Mutating a minibinder against an IrrE N-terminal-like domain

The target was an IrrE N-terminal-like domain-containing protein from Eubacteriales.

Target sequence: MTTTESLLDLIEQNNIEVYLGSMPAAKSASANIGDDYYIALDEQSLESTAEARCRLAHEAGHCITGSFYNLYAPLDRRSKHERRADKWAVKKLIPKDELETQLRQGLEPYELAEYFNVTENYIHKAIEFYFECGMS

Starting binder sequence: VKLEFVSSSEEYLEAAQKIKKIIKKFPKKMSKEEVFELLKKNKILGDFMSGIMEQRKARKKSKSKNGYSSQRERLKRLLGVDDDSQ

Here is the predicted structure of the unmutated complex.
Amino acid sequence: MTTTESLLDLIEQNNIEVYLGSMPAAKSASANIGDDYYIALDEQSLESTAEARCRLAHEAGHCITGSFYNLYAPLDRRSKHERRADKWAVKKLIPKDELETQLRQGLEPYELAEYFNVTENYIHKAIEFYFECGMS
Amino acid sequence: VKLEFVSSSEEYLEAAQKIKKIIKKFPKKMSKEEVFELLKKNKILGDFMSGIMEQRKARKKSKSKNGYSSQRERLKRLLGVDDDSQ
């Protein structure tokens, strides 16, 4: 099963509906309304499948981990919620063991991004989450 | 009914916060449908909230067809049907 199929399975299992359309103010958003979850992606502004995959996984992370915040939340609290969503997305798109294997092969960040079909930014986030913040 | 909303856009967060304030001011709880109507009427949120509701209706109408997994197929096309490199 591909990481894409695994992500889509989880979205279905968690009752998340995804809207693909035009969003003038952001590339993506997520909402919890009552017992239901919604993701919106701005299809027109997504420049690659890698970006789309990262954005979708990021918003799914908000829905699944419950990492929602409002306009008045302090910046450090917003950052904590955003990191929780990104950590979830990284774990879905960039499995730790496979990342370690490719790092041992000497791949540079851009090569890792191509390998996992994610953005370079997500490669940097994955390295940070697994090896700089995840102390044993 | 509760409403939580997250976006990188402060414009969207601001609009959602206005809707949350309206919900809080009413003594009786608003239903999910009433919250959706408030979201649809919002100048910033309305177009894509309307799109979400139309998509839900279309999905319900195609329930007896093999189009039940059409969201999955649309998302596969958006994401590319790529494996992790092996």
């Amino acid at each position: 099963m591909t990481t894409t199929e695994s992500l889509l399975d989880l979205i279905e299992q968690n009752n998340i509906e995804v809207y693909l359309g035009s969003m003038p103010a952001a590339k993506s958003a997520s909402a919890n309304i009552g017992d239901d979850y919604y993701i919106a992606l701005d299809e027109q502004s997504l420049e690659s499948t890698a970006e789309a995959r990262c954005r979708l996984a990021h918003e799914a992370g908000h829905c699944i981990t419950g990492s929602f915040y409002n306009l008045y939340a302090p910046l450090d609290r917003r950052s904590k919620h955003e990191r929780r969503a990104d950590k979830w997305a990284v774990k879905k798109l960039i499995p730790k063991d496979e990342l370690e294997t490719q790092l041992r092969q000497g791949l540079e960040p851009y090569e890792l991004a191509e390998y996992f079909n994610v953005t370079e930014n997500y490669i940097h986030k994955a390295i940070e989450f697994y090896f700089e913040c995840g102390m044993s | 009914v509760k409403l939580e909303f997250v976006s990188s856009s402060e414009e969207y967060l601001e609009a959602a916060q206005k809707i949350k304030k309206i919900i809080k001011k009413f003594p009786k709880k608003m239903s999910k449908e009433e919250v959706f109507e408030l979201l649809k009427k919002n100048k910033i949120l309305g177009d894509f909230m309307s799109g979400i509701m139309e998509q839900r209706k279309a999905r319900k109408k195609s329930k007896s067809k093999n189009g039940y997994s059409s969201q999955r197929e649309r998302l596969k096309r958006l994401l590319g049907v790529d494996d992790d490199s092996q």

All structures and binding outcomes here were computed predictions, and none was measured experimentally.

1. The binder mutant E4D/L39K/L78I was predicted to be very harmful. In the starting design, E4 made a backbone hydrogen bond with target N32, L39 grazed target I33, and L78 rested against target L20, L46 and A52. The mutant could not be placed reliably on the target, so the damage could not be traced to one mutation.

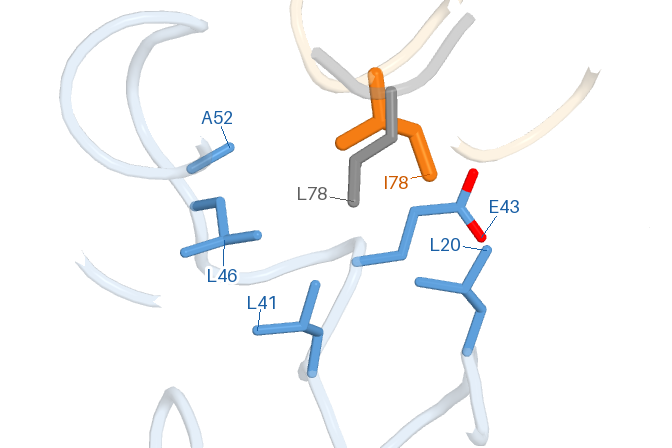
L78I near target L20, L46 and A52, with the old side chain gray, the new one orange and target residues blue. In every panel, a dashed line is a polar contact in that particular model; the text goes by what most predictions agree on, which may be fewer bonds.

2. V1M/I52V was superior to the start by the score and became the best design so far. The longer M1 settled against target G34, which valine had only brushed. In helix 3, V52 kept isoleucine's contacts with target Y19 and Y38 and added E17. Binder F48 also gained target Y38 and I39, so the smaller valine may have let this helix sit more snugly.

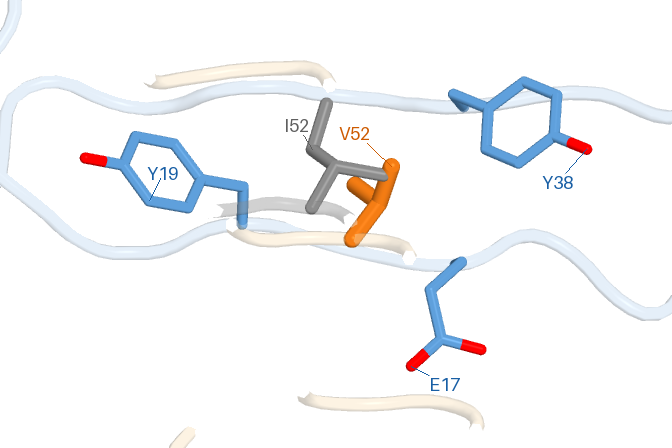
I52V with target E17, Y19 and Y38.

3. With F5Y/R56K, the modelled interaction got much weaker, and both mutations were dropped. On the binder's strand, F5 had lain against target A31 and I33, whereas Y5 touched A29 and A31. K56 kept arginine's contact with target E17 but lost Y38. Tyrosine's hydroxyl may have suited the nonpolar patch poorly, though either mutation could have been responsible.

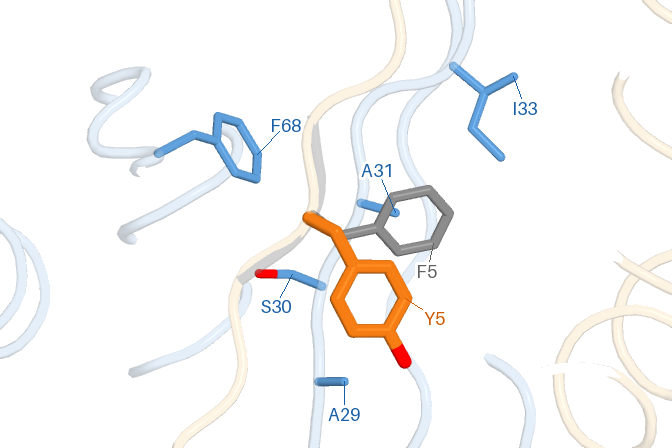
F5Y with target A29, A31 and I33.

4. F36Y/R72N was inferior by the score and was not kept. Y36 preserved the contacts with target I33 and Y38 and added hydrogen bonds to target D36 and Y38. In helix 4, however, R72 had formed salt bridges with target E5, D9 and E12, and the short, neutral asparagine made no lasting contact. Leaving that acidic patch without a partner probably outweighed the new bonds.

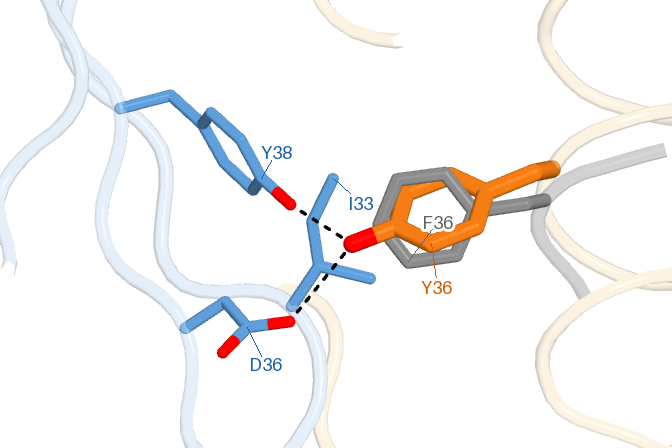
F36Y with target I33, D36 and Y38.

5. E14K/D47N was predicted to be helpful and became the best design so far. Position 14 touched target L71 both before and after its charge was reversed. D47 had only skimmed target Y19, while N47 lay against the ring and hydrogen-bonded to the backbone of target S22. A neutral amide plausibly suited this spot better than a carboxylate, although the two mutations were never separated.

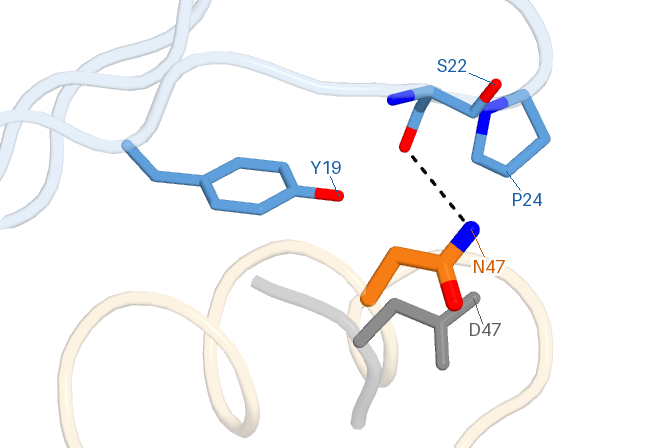
D47N with target Y19, S22 and P24.

6. M49F/G51S, both in helix 3, made the modelled interaction much weaker. The flexible M49 had fitted against target I33, but the rigid phenylalanine made only glancing contact with I33 and A31. S51 came faintly into contact with target L20 and G21 as well as Y19. It may have crowded a place where glycine let the helix approach closely.

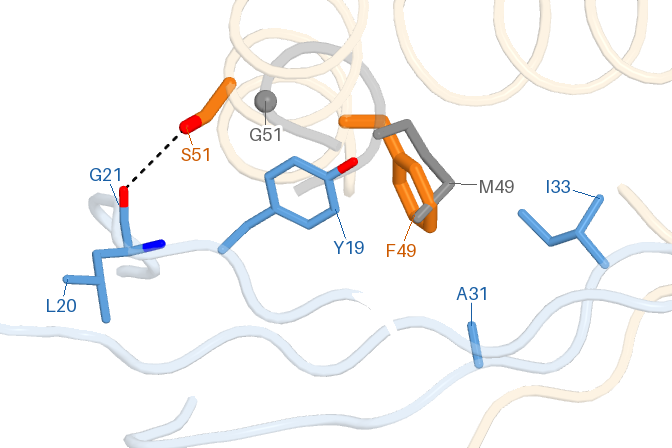
M49F/G51S with target Y19, L20, G21, A31 and I33.

7. By the score, F36I/L75S/L79Y was far inferior. F36 had covered target I33 and Y38. In helix 4, L75 had touched target L8, V18 and L20, and L79 had touched T4, A52 and R53. No dependable complex emerged for the mutant. Placing a small polar residue and a bulky ring in this largely hydrophobic region probably spoiled the fit.

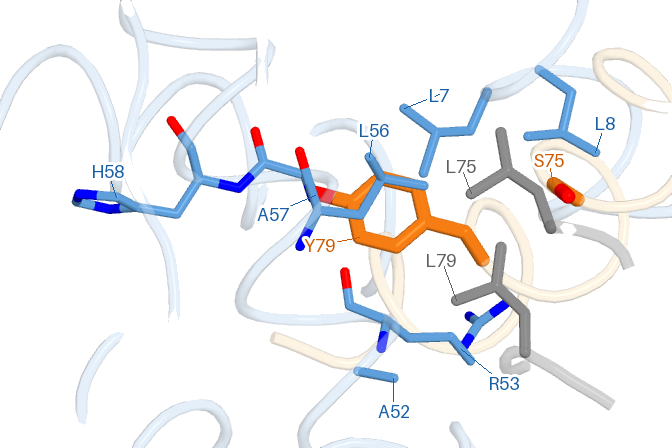
L79Y and L75S laid onto the earlier design's pose, near target L8, A52, R53 and L56.

8. S7E/Q55M/L79S was predicted to be very harmful. E7 lacked serine's hydrogen bond to the backbone of target S28. M55 lay along target E17, V18 and Y19 but could not reproduce glutamine's hydrogen bonds to E17 and the V18 backbone. S79 retained only target R53, losing T4 and A52. Each mutation removed something, so none could be singled out.

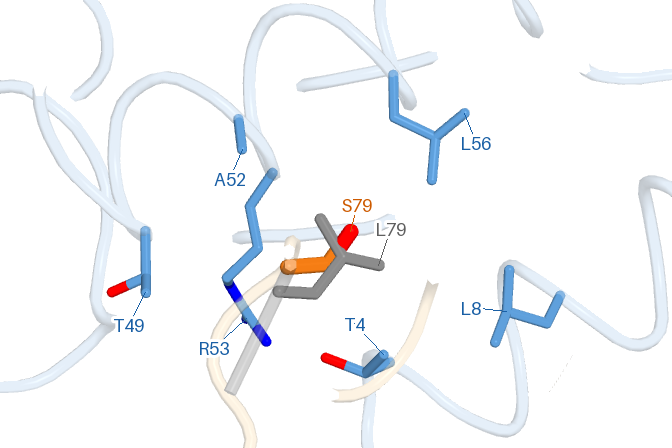
L79S with target T4, A52 and R53.

9. The modelled interaction got much weaker with V6T/G51S. T6 kept valine's backbone pairing with target S30 and its contacts with H62, F68 and Y69, and added a hydrogen bond to the Y69 backbone. S51 now rested on target Y19. These gains did not explain the outcome. G51S had also appeared in mutant 6, which cast suspicion on it, but burying threonine's hydroxyl could also have been costly.

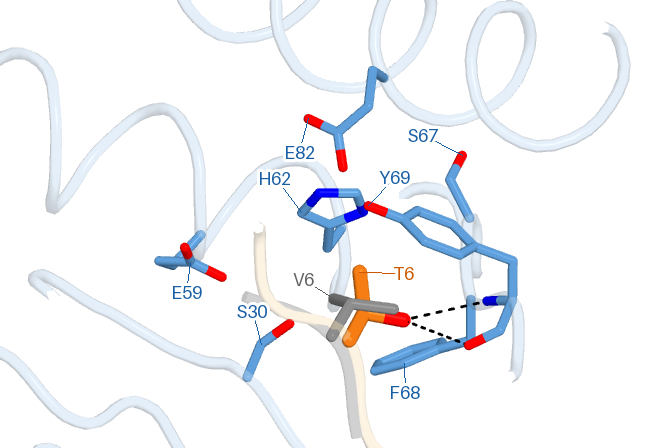
V6T with target S30, H62, F68 and Y69.

10. N47E/Q55I was far inferior to the best design so far by the score. E47 lost the hydrogen bond to target S22 and only brushed Y19. I55 touched target Y19 but gave up both E17 and V18. Helix 3 thus lost its amides at two sites, which suggested that the target's exposed backbone needed hydrogen-bonding partners there.

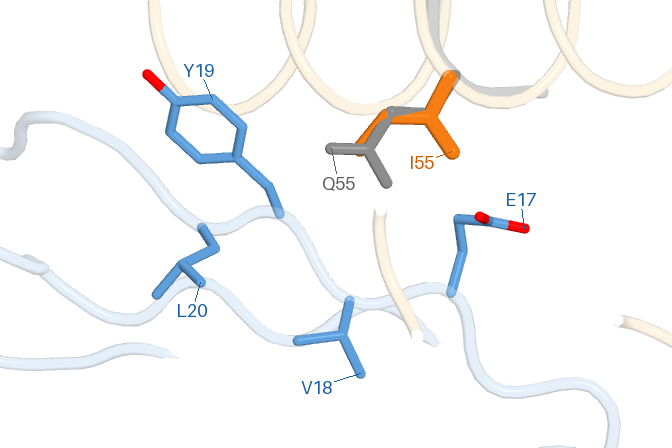
Q55I with target E17, V18 and Y19.

11. Q55N/R74K was predicted to be harmful, although both mutations were conservative. The shorter N55 still bonded to the backbone of target V18 but lost the hydrogen bond to E17. In helix 4, K74 scarcely reached target L20, against which arginine had lain. Keeping the amide and the positive charge was apparently not enough when the side chains had less reach.

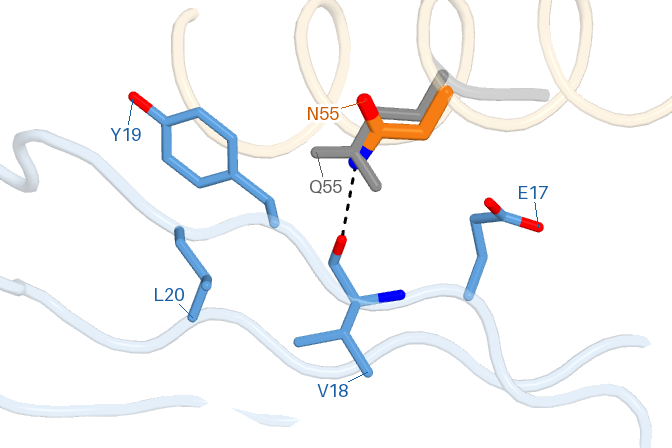
Q55N with target E17, V18, Y19 and L20.

12. For K2T/G51L/L79N, the modelled interaction got much weaker. T2 preserved the contacts with target N32 and G34. N79 kept leucine's neighbors, target T4, A52 and R53, and hydrogen-bonded to the R53 backbone, but offered less nonpolar surface. L51 pressed on target Y19, while nearby binder N47 lost its bond to target S22. As with serine, a side chain at position 51 may have displaced the helix.

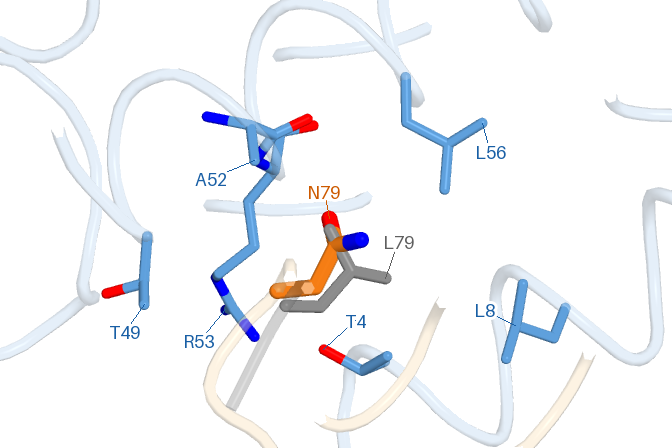
L79N with target T4, A52 and R53.

13. F48V/R56H was predicted to be very harmful. The F48 ring had reached across the target's strands, touching A29, S30, A31, Y38, I39 and A40, whereas valine touched only target M23. H56 gained hydrogen bonds to target E17, which arginine had merely grazed. These evidently could not make up for what was probably the main loss, a large buried ring.

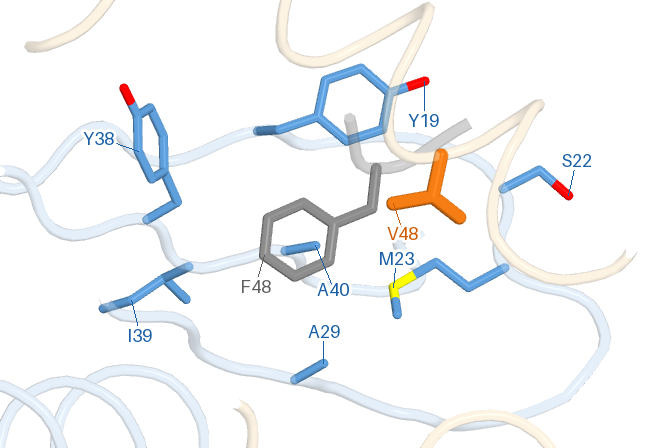
F48V with target M23, A29, Y38, I39 and A40.

14. E4Q/N47G was inferior by the score. Q4 behaved like glutamate, pairing its backbone with target N32 and touching F68. G47, with no side chain, lost the hydrogen bond to target S22 and most of the contact with Y19. Position 47 was therefore the likelier cause, though the charge removed at position 4 might also have mattered.

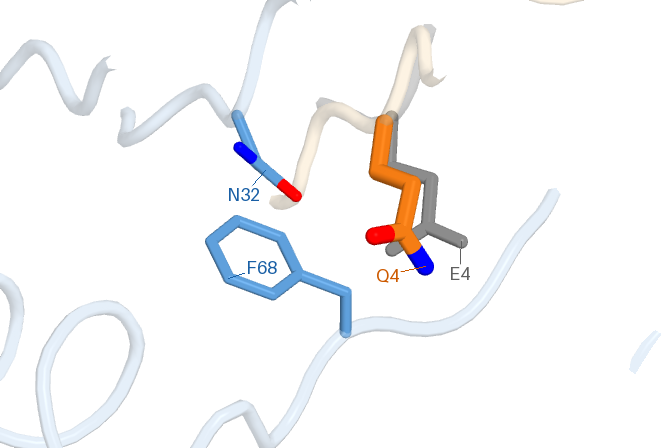
E4Q with target N32 and F68.

15. With S8D/S64K/V81L, the modelled interaction got stronger, and this mutant became the best design so far. All three positions lay in loops. S8 had barely reached target R55, but D8 formed a salt bridge with it and touched A26. L81 took over the contact with target T4 from binder L79, and position 64 had no persistent contact before or after. The new charge pair and added nonpolar contact were both plausible contributors.

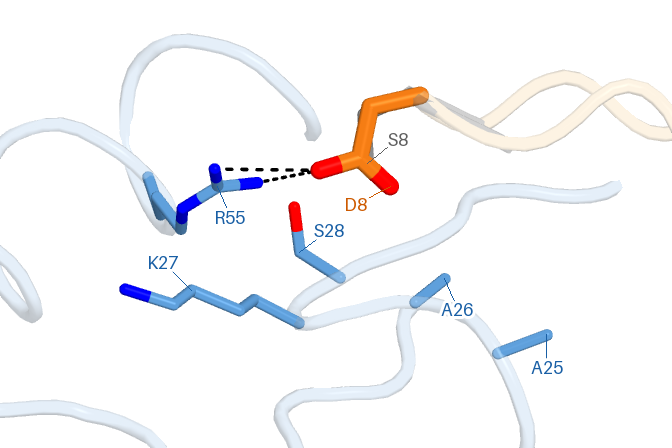
S8D with target A26 and R55.

16. E10R/N47E was predicted to be harmful. In helix 1, E10 had formed a salt bridge with target R78, and R10 instead put two positive charges close together. E47 again lost the hydrogen bond to target S22 and loosened the contact with Y19. Repulsion and the missing amide probably both played a part.

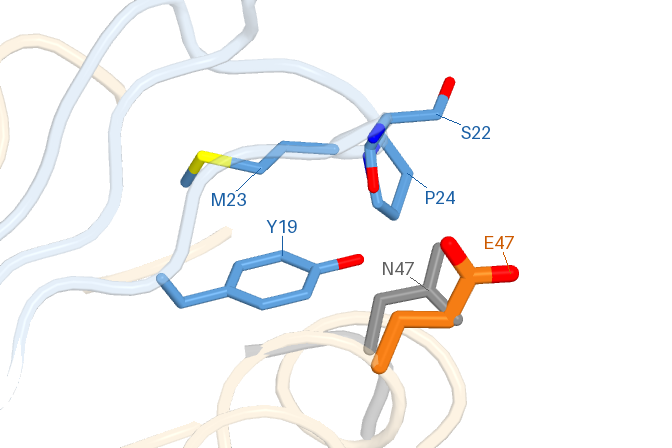
N47E with target Y19, S22 and P24.

17. The loop mutant I44W/N66R was inferior by the score. W44 kept isoleucine's contact with target P24 and extended to A25, while R66 lost a faint contact with target E12. Binder E11 and Y12 lost target A25 and A29, respectively. The bulky tryptophan may have nudged helix 1 aside, but the contacts gave no clear explanation.

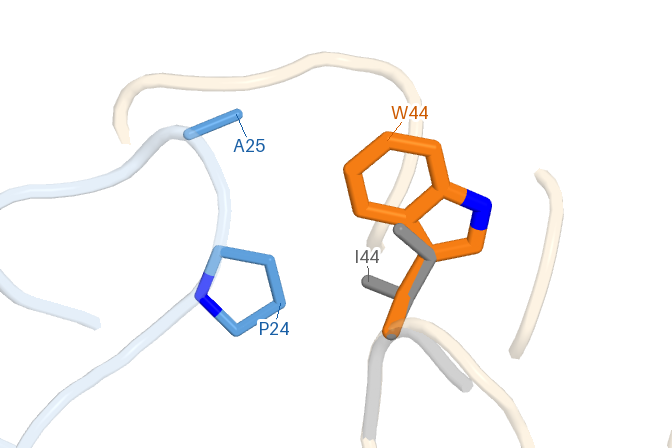
I44W with target P24 and A25.

18. F48A/L75Q was predicted to be very harmful. It removed the ring that had spread over the target's strands and put a polar amide where L75 had met target L8, V18, L20 and L56. The mutant had no reliable placement on the target. This agreed with mutants 7 and 13 in suggesting that these positions were hydrophobic anchors.

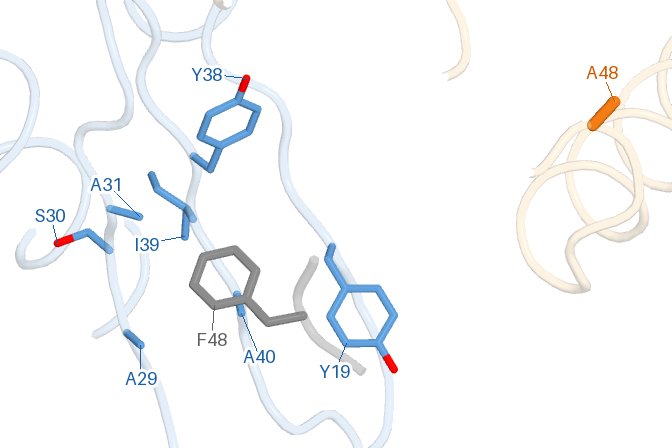
F48A laid onto the earlier design's pose, near target A29, A31, Y38 and A40.

The best design overall was mutant 15, which carried V1M/S8D/E14K/D47N/I52V/S64K/V81L. It was far superior to the start by the score, and its interface was predicted with confidence.

Final binder sequence: MKLEFVSDSEEYLKAAQKIKKIIKKFPKKMSKEEVFELLKKNKILGNFMSGVMEQRKARKKSKKKNGYSSQRERLKRLLGLDDDSQ

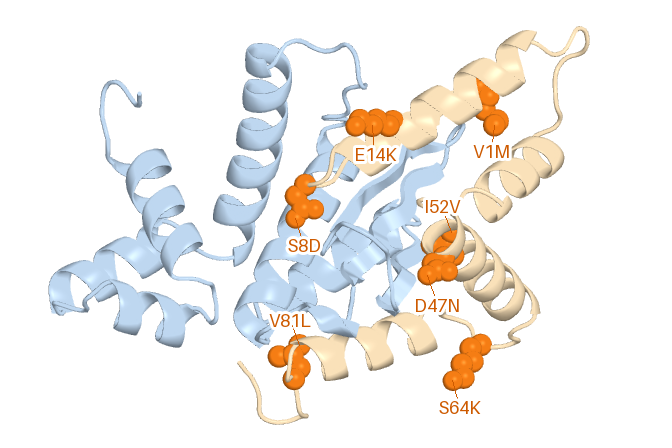
The final complex, with the target pale blue, the binder pale orange and side chains that differ from the start as orange spheres.

Because mutations always came in groups, the preferences at single positions remained inferences. The predictions favored a binder strand paired with target S30 and N32, with nonpolar F5 and V6 alongside. In helix 3, they favored a large aromatic ring at position 48 over the target's strands, flexible M49 against target I33, glycine at 51 and a compact valine at 52. In helix 4, they favored leucines at 75, 78 and 79 against target L8, V18, L20, L46, A52 and L56.

Around these anchors, the predictions favored amides of the right length: binder N47 for the backbone of target S22, and binder Q55 for target E17 and V18. They also favored complementary charges, with binder D8 and E10 facing target R55 and R78, and binder R72 facing target D9 and E12. The changes to avoid, by these predictions, were shrinking binder F48, making the helix 4 leucines polar, adding a side chain at 51, placing an acid at 47, and removing or reversing a paired charge. Extra hydrogen bonds did not rescue mutants that gave up these features.